The target is a bacterial lipid/polyisoprenoid-binding YceI-like domain-containing protein, possibly shown as a single domain. Its site consists mostly of loops, with a short stretch of helix and one strand residue.

Target sequence: MKSFFLVSLFFSFVLGANYKINESKVTYYGNHYLHKWEGSSSNIKGGVSFNKFNGKYQCSLTIPLNTFSSGNANRDSNMLIYCKAFDFPAIQFQSTSISLNQKSIDIEGSIDFAGIRRPLKTTAIINELSDEYFSIEGQFEISLSEFEIKRPSLMFVKIEDNMQIQYLIKGVINE

Starting design, a helical minibinder of 68 residues: SELKEKLLKILDEEYKKATEPKMKEIIQGGIKALEEMDEKSEDEKKYIINQVLDFLMYVYPEVYKKLQ

This is the structural model for those sequences.
């Protein structure tokens, strides 16, 4: 009886659902020998869809660069210039693989940033996952030079090339 | 030039306070750049000033406020 009940719950869960993102935070961490800072956006747009024909989830996300705030307007304006936001105003993510485990989600896809497309792999921790709602969080690192972003300097010293990204993404059923 | 002299005074004070050799080196680099600034093009002068101003704005914001 317990095994049948558990299988029933898993079967409902596997039938898939479409989700709309309703809450998000993406934080970048900048490092310079003399200074550390962070900036964040809560304006992730997009969702997660379930394709009934192949049984797979697909995720498509957009983050406008002008929604990032570090608490310093000059830094935020400089970030837009260095990231070529006039030509490429948003970060785009498109998944190629989403694999659920009991406690985590393995996500693979591509990120378009500053006019350069690169692969991205991240493993998210599942805070909550149901038919109506999900909450996931995780982290990954990017290299500014891989996106051909010129590294700004302070007192003639360049910022560190490697940048840590943390994300928290929550969604609600969209059907 | 008045801004240059203010920035030199500020960096000299920070040089004296600094205890880490690399921090002293960075501050001294800024001092040297400001001292040689008058020999540079207008674009190079702006770049040098902004390197020091951005440092103060992000690292010593209370000092930066006094410059305004």

On the target, Tyr33, Leu34 and His35 form an aromatic and hydrophobic patch, the loop from Ser153 to Val157 offers greasy side chains and accessible backbone, and Asn72, Asn74, Arg75 and Asn78 make a polar edge. All structures and effects come from computational prediction, and none is measured. Every mutation is in the binder, and each variant is built on and compared with the best design so far, the incumbent.

The first variant changes Val52 to Trp and Tyr58 to Ala. Val52 rests on target Met155, while Tyr58 touches target His35, Asn72, Arg75 and Leu154. Predicted affinity falls sharply, and no reliable complex is modelled. Crowding by the indole or loss of the tyrosine's broad footprint could be responsible.

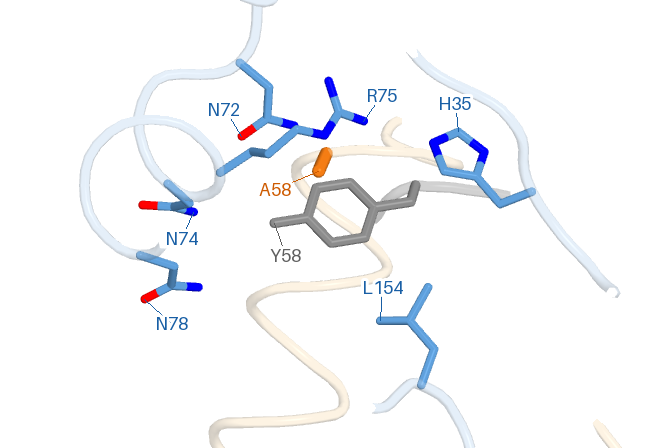
Tyr58 to Ala, overlaid on the incumbent's pose near target His35, Asn72, Arg75 and Leu154, with the old side chain gray, the new one orange and target residues blue. In every panel, a dashed line is a polar contact in that particular model; only those that persist from model to model count as bonds in the text.

Glu20 to Asn and Val59 to Ala alter a hydrogen-bond partner of target Tyr33 and a residue lying against target Leu34 and His35. The fall in predicted affinity is large, and the binder's placement becomes uncertain. A neutral amide may be a poorer acceptor than a carboxylate, and alanine covers less surface.

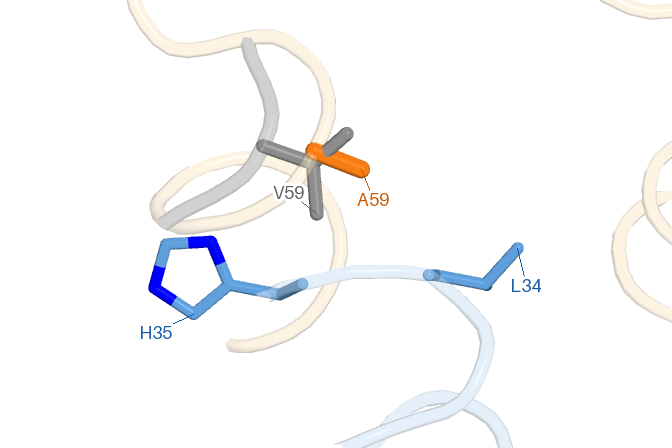
Val59 to Ala, overlaid on the incumbent's pose beside target Leu34 and His35.

The same two positions change in Glu20 to Arg and Val59 to Ile, joined by Ile27 to Ser at a residue that grazes target Met155. Predicted affinity falls, without a dependable pose. Arginine cannot accept a hydrogen bond from the tyrosine through its side chain, which is one possible cause among the three mutations.

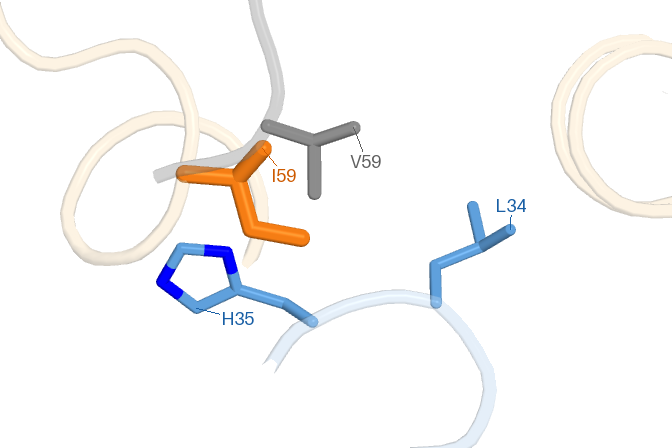
Val59 to Ile, with target Leu34 and His35.

Lys22 to His and Val52 to Ala replace residues that lean on target Tyr33 and Met155, respectively. The binder loses any well-defined position as predicted affinity drops steeply. Both substitutions shorten an aliphatic contact and may loosen the packing.

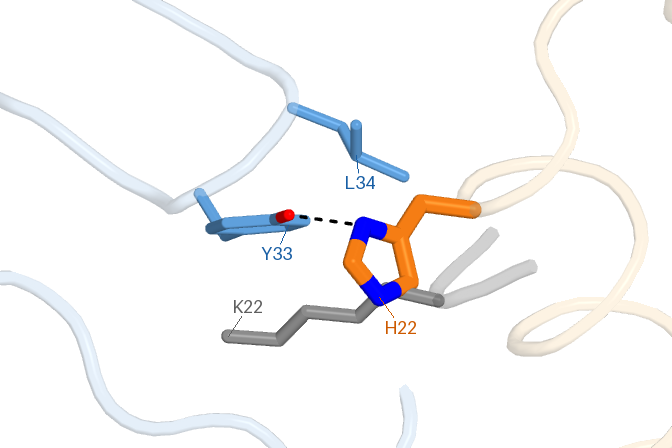
Lys22 to His, with target Tyr33 and Leu34.

Lys22 to Tyr is paired with Val59 to Gln, again at the contacts with target Tyr33, Leu34 and His35. Predicted affinity falls far, leaving no trustworthy structure. Valine's compact, nonpolar shape may suit this patch, since smaller, larger and polar replacements all accompany losses, though never as lone mutations.

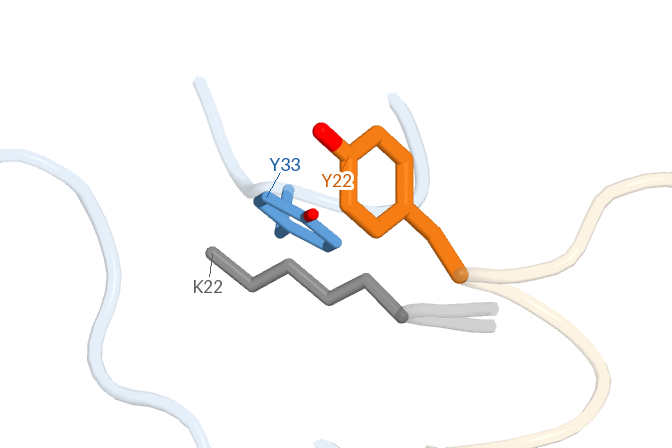
Lys22 to Tyr, beside target Tyr33.

The next variant carries Leu3 to Ile, Ile27 to Met and Met57 to Gln. Leu3 makes no lasting target contact, Ile27 grazes target Met155, and Met57 brushes target Asn72 and Asn74. Predicted affinity rises, and this becomes the incumbent. Met27 packs against target Leu34 and Met155, and Gln57 hydrogen-bonds to target Asn74. Binder Met23 also gains target Tyr33, while binder Val59 loses target Leu34. A longer hydrophobic reach and an amide facing the polar edge may both help.

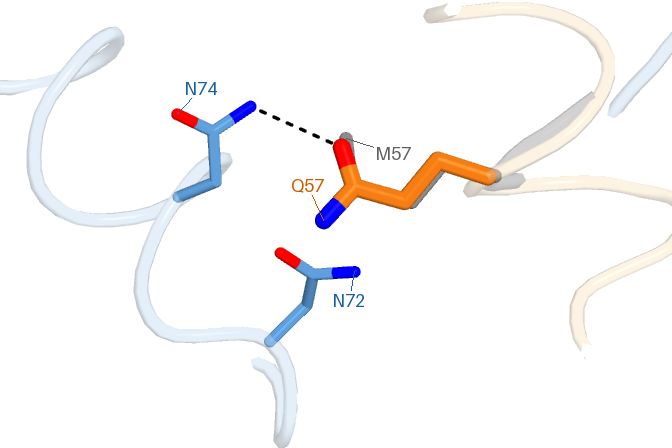
Met57 to Gln, with target Asn72 and Asn74.

Lys40 to Asp, Gln51 to Asn and Gln57 to Glu come together. Lys40 has no steady contact, Gln57 bonds to target Asn74, and Gln51 hydrogen-bonds to the target's Ser153 side chain and the backbone of Ser153, Met155 and Phe156. Predicted affinity falls. Asn51 keeps those bonds but loses packing on target Ser153 and a backbone-to-backbone bond with target Met155. Glu57 bonds to both target Asn72 and Asn74, yet binder Met23 and Met27 each lose a contact. The shorter amide may seat the loop less well.

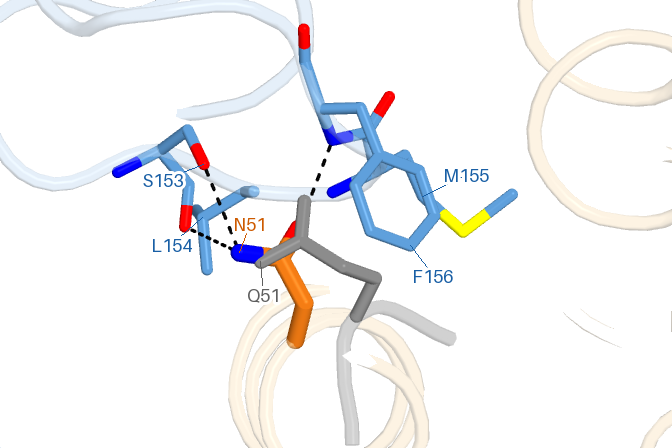
Gln51 to Asn, with the target loop from Ser153 to Phe156.

Gln51 to His and Tyr58 to His put imidazoles at that loop contact and at the residue spanning target His35, Asn72, Arg75 and Leu154. A steep fall in predicted affinity follows, with the pose unresolved. Histidine probably reproduces neither glutamine's bonding geometry nor tyrosine's reach.

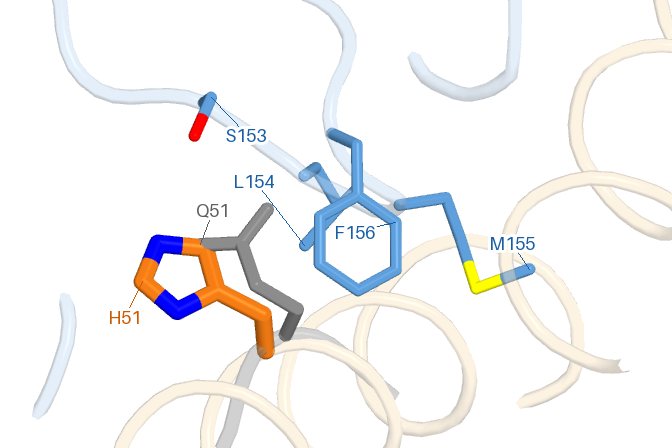
Gln51 to His, overlaid on the incumbent's pose at target Ser153 to Phe156.

In Ile48 to Met and Phe55 to Ile, the first residue touches target Phe156 and the second target Leu34, Leu154 and Met155. Predicted affinity falls heavily, and no credible complex emerges. Both replacements are hydrophobic, so shape likely matters: isoleucine may not bridge the two target loops as the ring does.

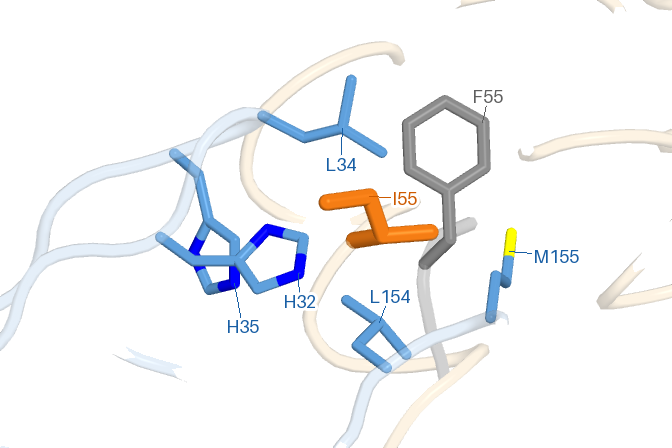
Phe55 to Ile, with target Leu34, His35, Leu154 and Met155.

Met23 to Arg and Gly30 to Ala change a residue lying on target Tyr33 and Leu34 and one that scarcely reaches target Met155 and Phe156. Predicted affinity rises, and both mutations are kept. Arg23 retains only the Leu34 contact, while Ala30 packs on both of its target neighbours. The added methyl plausibly fills a gap and steadies the helix, although its share of the gain is not isolated.

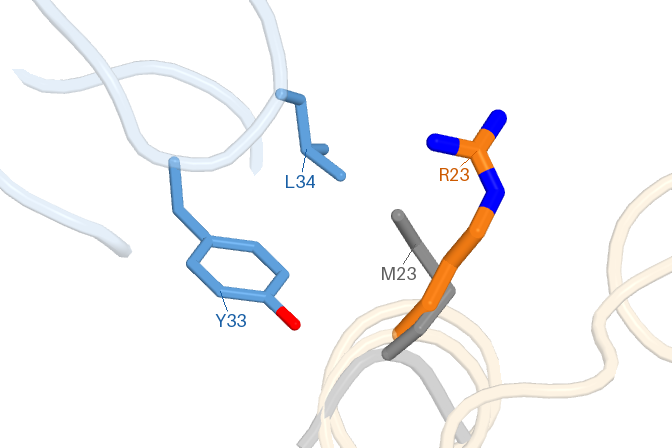
Met23 to Arg, with target Tyr33 and Leu34.

Glu20 to Lys and Lys22 to Arg alter two contacts with target Tyr33, one a hydrogen bond and the other packing. The result is a large fall in predicted affinity and an uncertain pose. Losing the carboxylate while adding positive charge near binder Arg23 may be unfavorable.

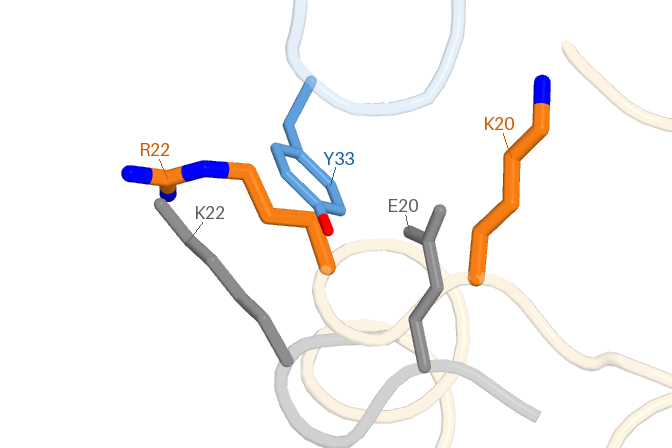
Lys22 to Arg and Glu20 to Lys, overlaid on the incumbent's pose beside target Tyr33.

Glu20 to Met is combined with Tyr47 to His. Glu20 bonds to target Tyr33, while Tyr47 now bonds to target Ser153 besides resting on target Phe156. Predicted affinity drops markedly, and the binder cannot be placed reliably. Methionine is a poor acceptor, and the smaller histidine ring may fall short of the loop.

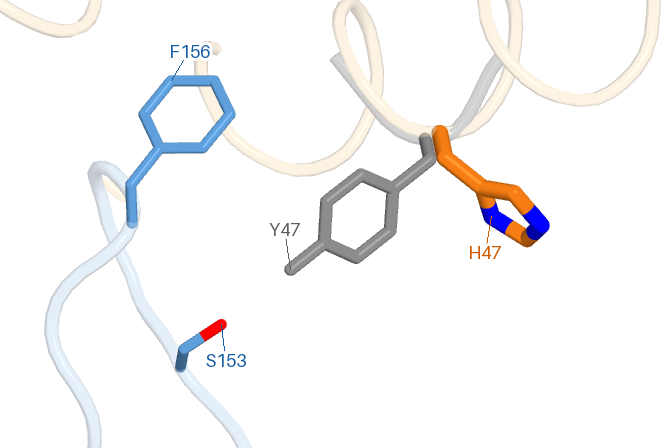
Tyr47 to His, overlaid on the incumbent's pose near target Ser153 and Phe156.

Glu20 to Asp shortens the partner of target Tyr33, and Asp54 to Glu lengthens a residue just touching target Leu154. Predicted affinity rises, giving a new incumbent. Asp20 preserves the hydrogen bond and also packs on the tyrosine, whereas Glu54 only skims target Asn78 and Leu154. Together with the other substitutions at position 20, this suggests a preference for a carboxylate.

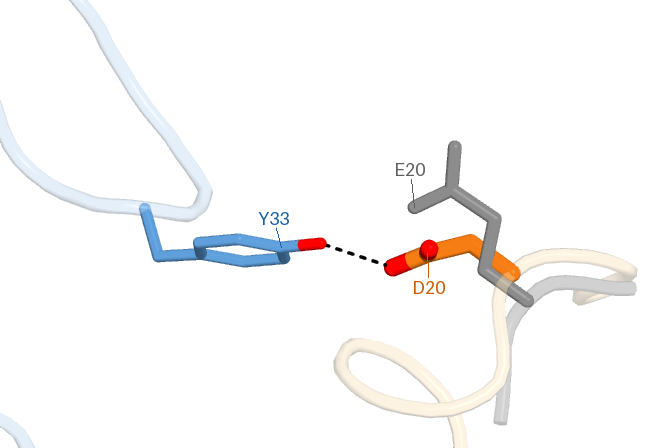
Glu20 to Asp, beside target Tyr33.

Glu54 to Ala trims that marginal contact, and Phe55 to Tyr adds a hydroxyl to the ring lying on target Leu34 and Met155. Predicted affinity falls a long way, with no convincing pose. The hydroxyl may fit poorly between hydrophobic side chains, though the loss of Glu54 could contribute.

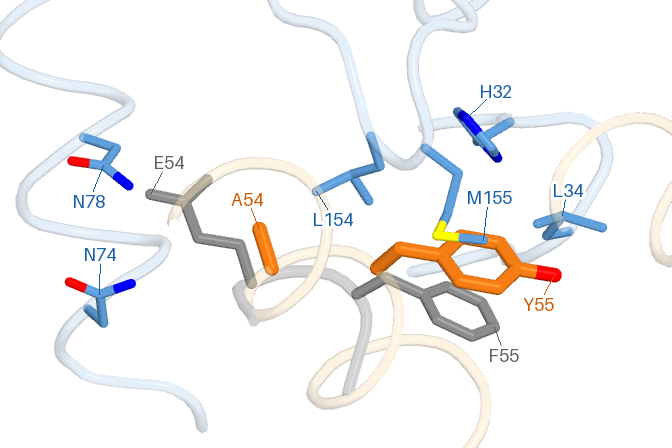
Phe55 to Tyr and Glu54 to Ala, overlaid on the incumbent's pose near target Leu34, Asn78, Leu154 and Met155.

Another variant combines Glu14 to Leu, Gly29 to Asn, Ala33 to Lys and Glu44 to Lys. Of these, only Ala33 has a steady contact, with target Phe156. Predicted affinity rises, and all four are carried forward. Lys33 keeps that contact, Asn29 brushes the same ring, and the other two make no lasting contact, while binder Tyr47 loses its bond to target Ser153. The contacts do not clearly explain the gain.

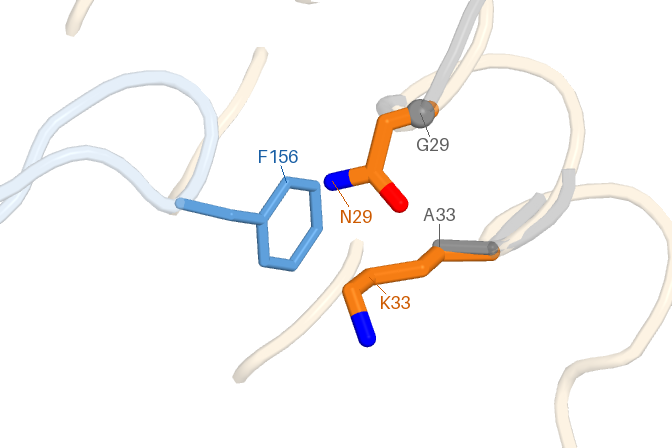
Ala33 to Lys and Gly29 to Asn, with target Phe156.

Lys22 to Arg, Phe55 to Leu and Tyr58 to Leu are tested together. Lys22 leans on target Tyr33, Phe55 on target Leu34 and Met155, and Tyr58 now bonds to target Asn78 alongside its usual packing. Predicted affinity falls sharply, and the pose is undetermined. Leucines probably cannot cover the surface of two aromatic rings, and Arg22 may add to the loss.

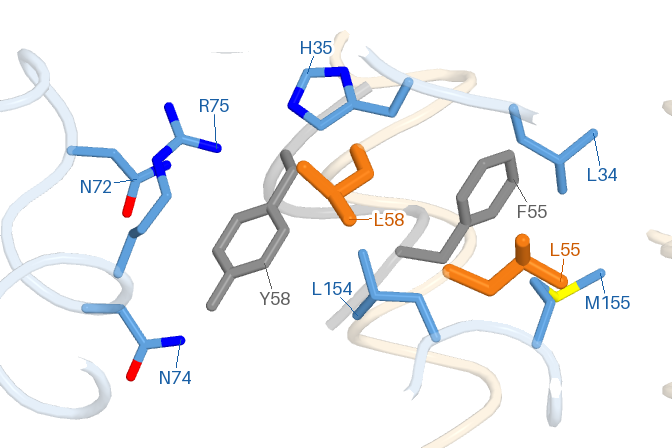
Tyr58 to Leu and Phe55 to Leu, overlaid on the incumbent's pose near target Leu34, His35, Arg75, Leu154 and Met155.

Ala30 to Glu and Gln51 to Asn change the methyl against target Met155 and Phe156 and the amide bonded to the same loop. The fall in predicted affinity is large, and no reliable complex remains. Asn51 earlier accompanied a smaller loss with the pose intact, so a charge against hydrophobic residues is a plausible further cost.

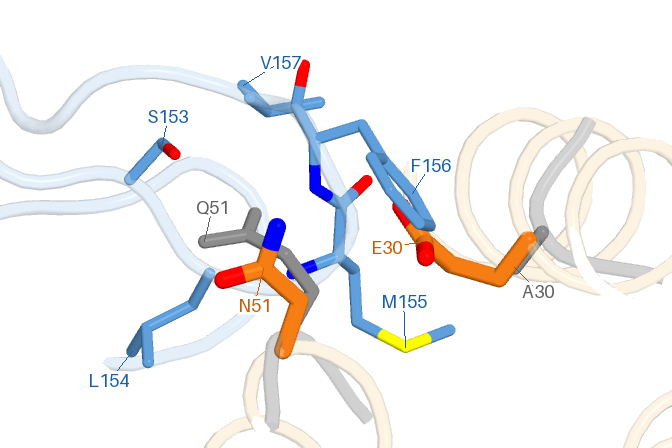
Gln51 to Asn and Ala30 to Glu, overlaid on the incumbent's pose at target Ser153 to Val157.

The best design overall has a confidently modelled interface and far higher predicted affinity than the start. It carries Ile3, Leu14, Asp20, Arg23, Met27, Asn29, Ala30, Lys33, Lys44, Glu54 and Gln57, the last now bonding to target Asn72.

Final design: SEIKEKLLKILDELYKKATDPKRKEIMQNAIKKLEEMDEKSEDKKKYIINQVLEFLQYVYPEVYKKLQ

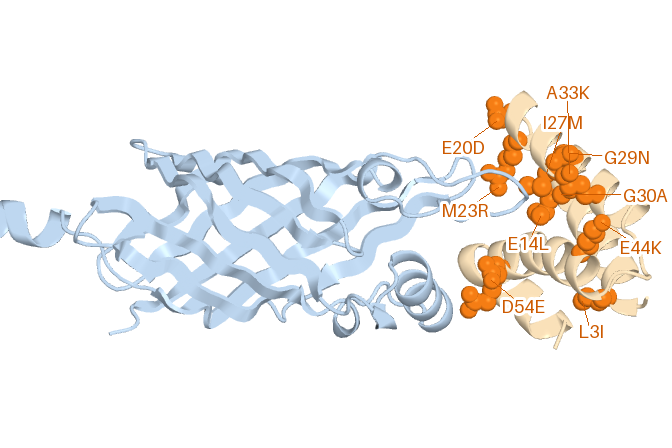
The whole final complex, with the target pale blue, the binder pale orange and side chains that differ from the start as orange spheres.

The predictions favor close nonpolar packing around target Leu34, Met155 and Phe156, supplied by binder Leu11, Ile26, Met27, a small Ala30, Tyr47, Ile48, Val52 and Phe55. Binder Gln51 provides a full-length amide for the target loop's backbone. Target Tyr33 appears to want a carboxylate at binder position 20, with Lys22 alongside. Binder Tyr58 spans target His35 and the polar edge, flanked by a polar Gln57 and a compact Val59. Although no mutation was tested alone, the predictions argue against removing the acid at binder position 20, placing one at 30, shrinking the rings at 47, 55 or 58, adding a hydroxyl at 55, or replacing Lys22, Gln51, Val52 or Val59.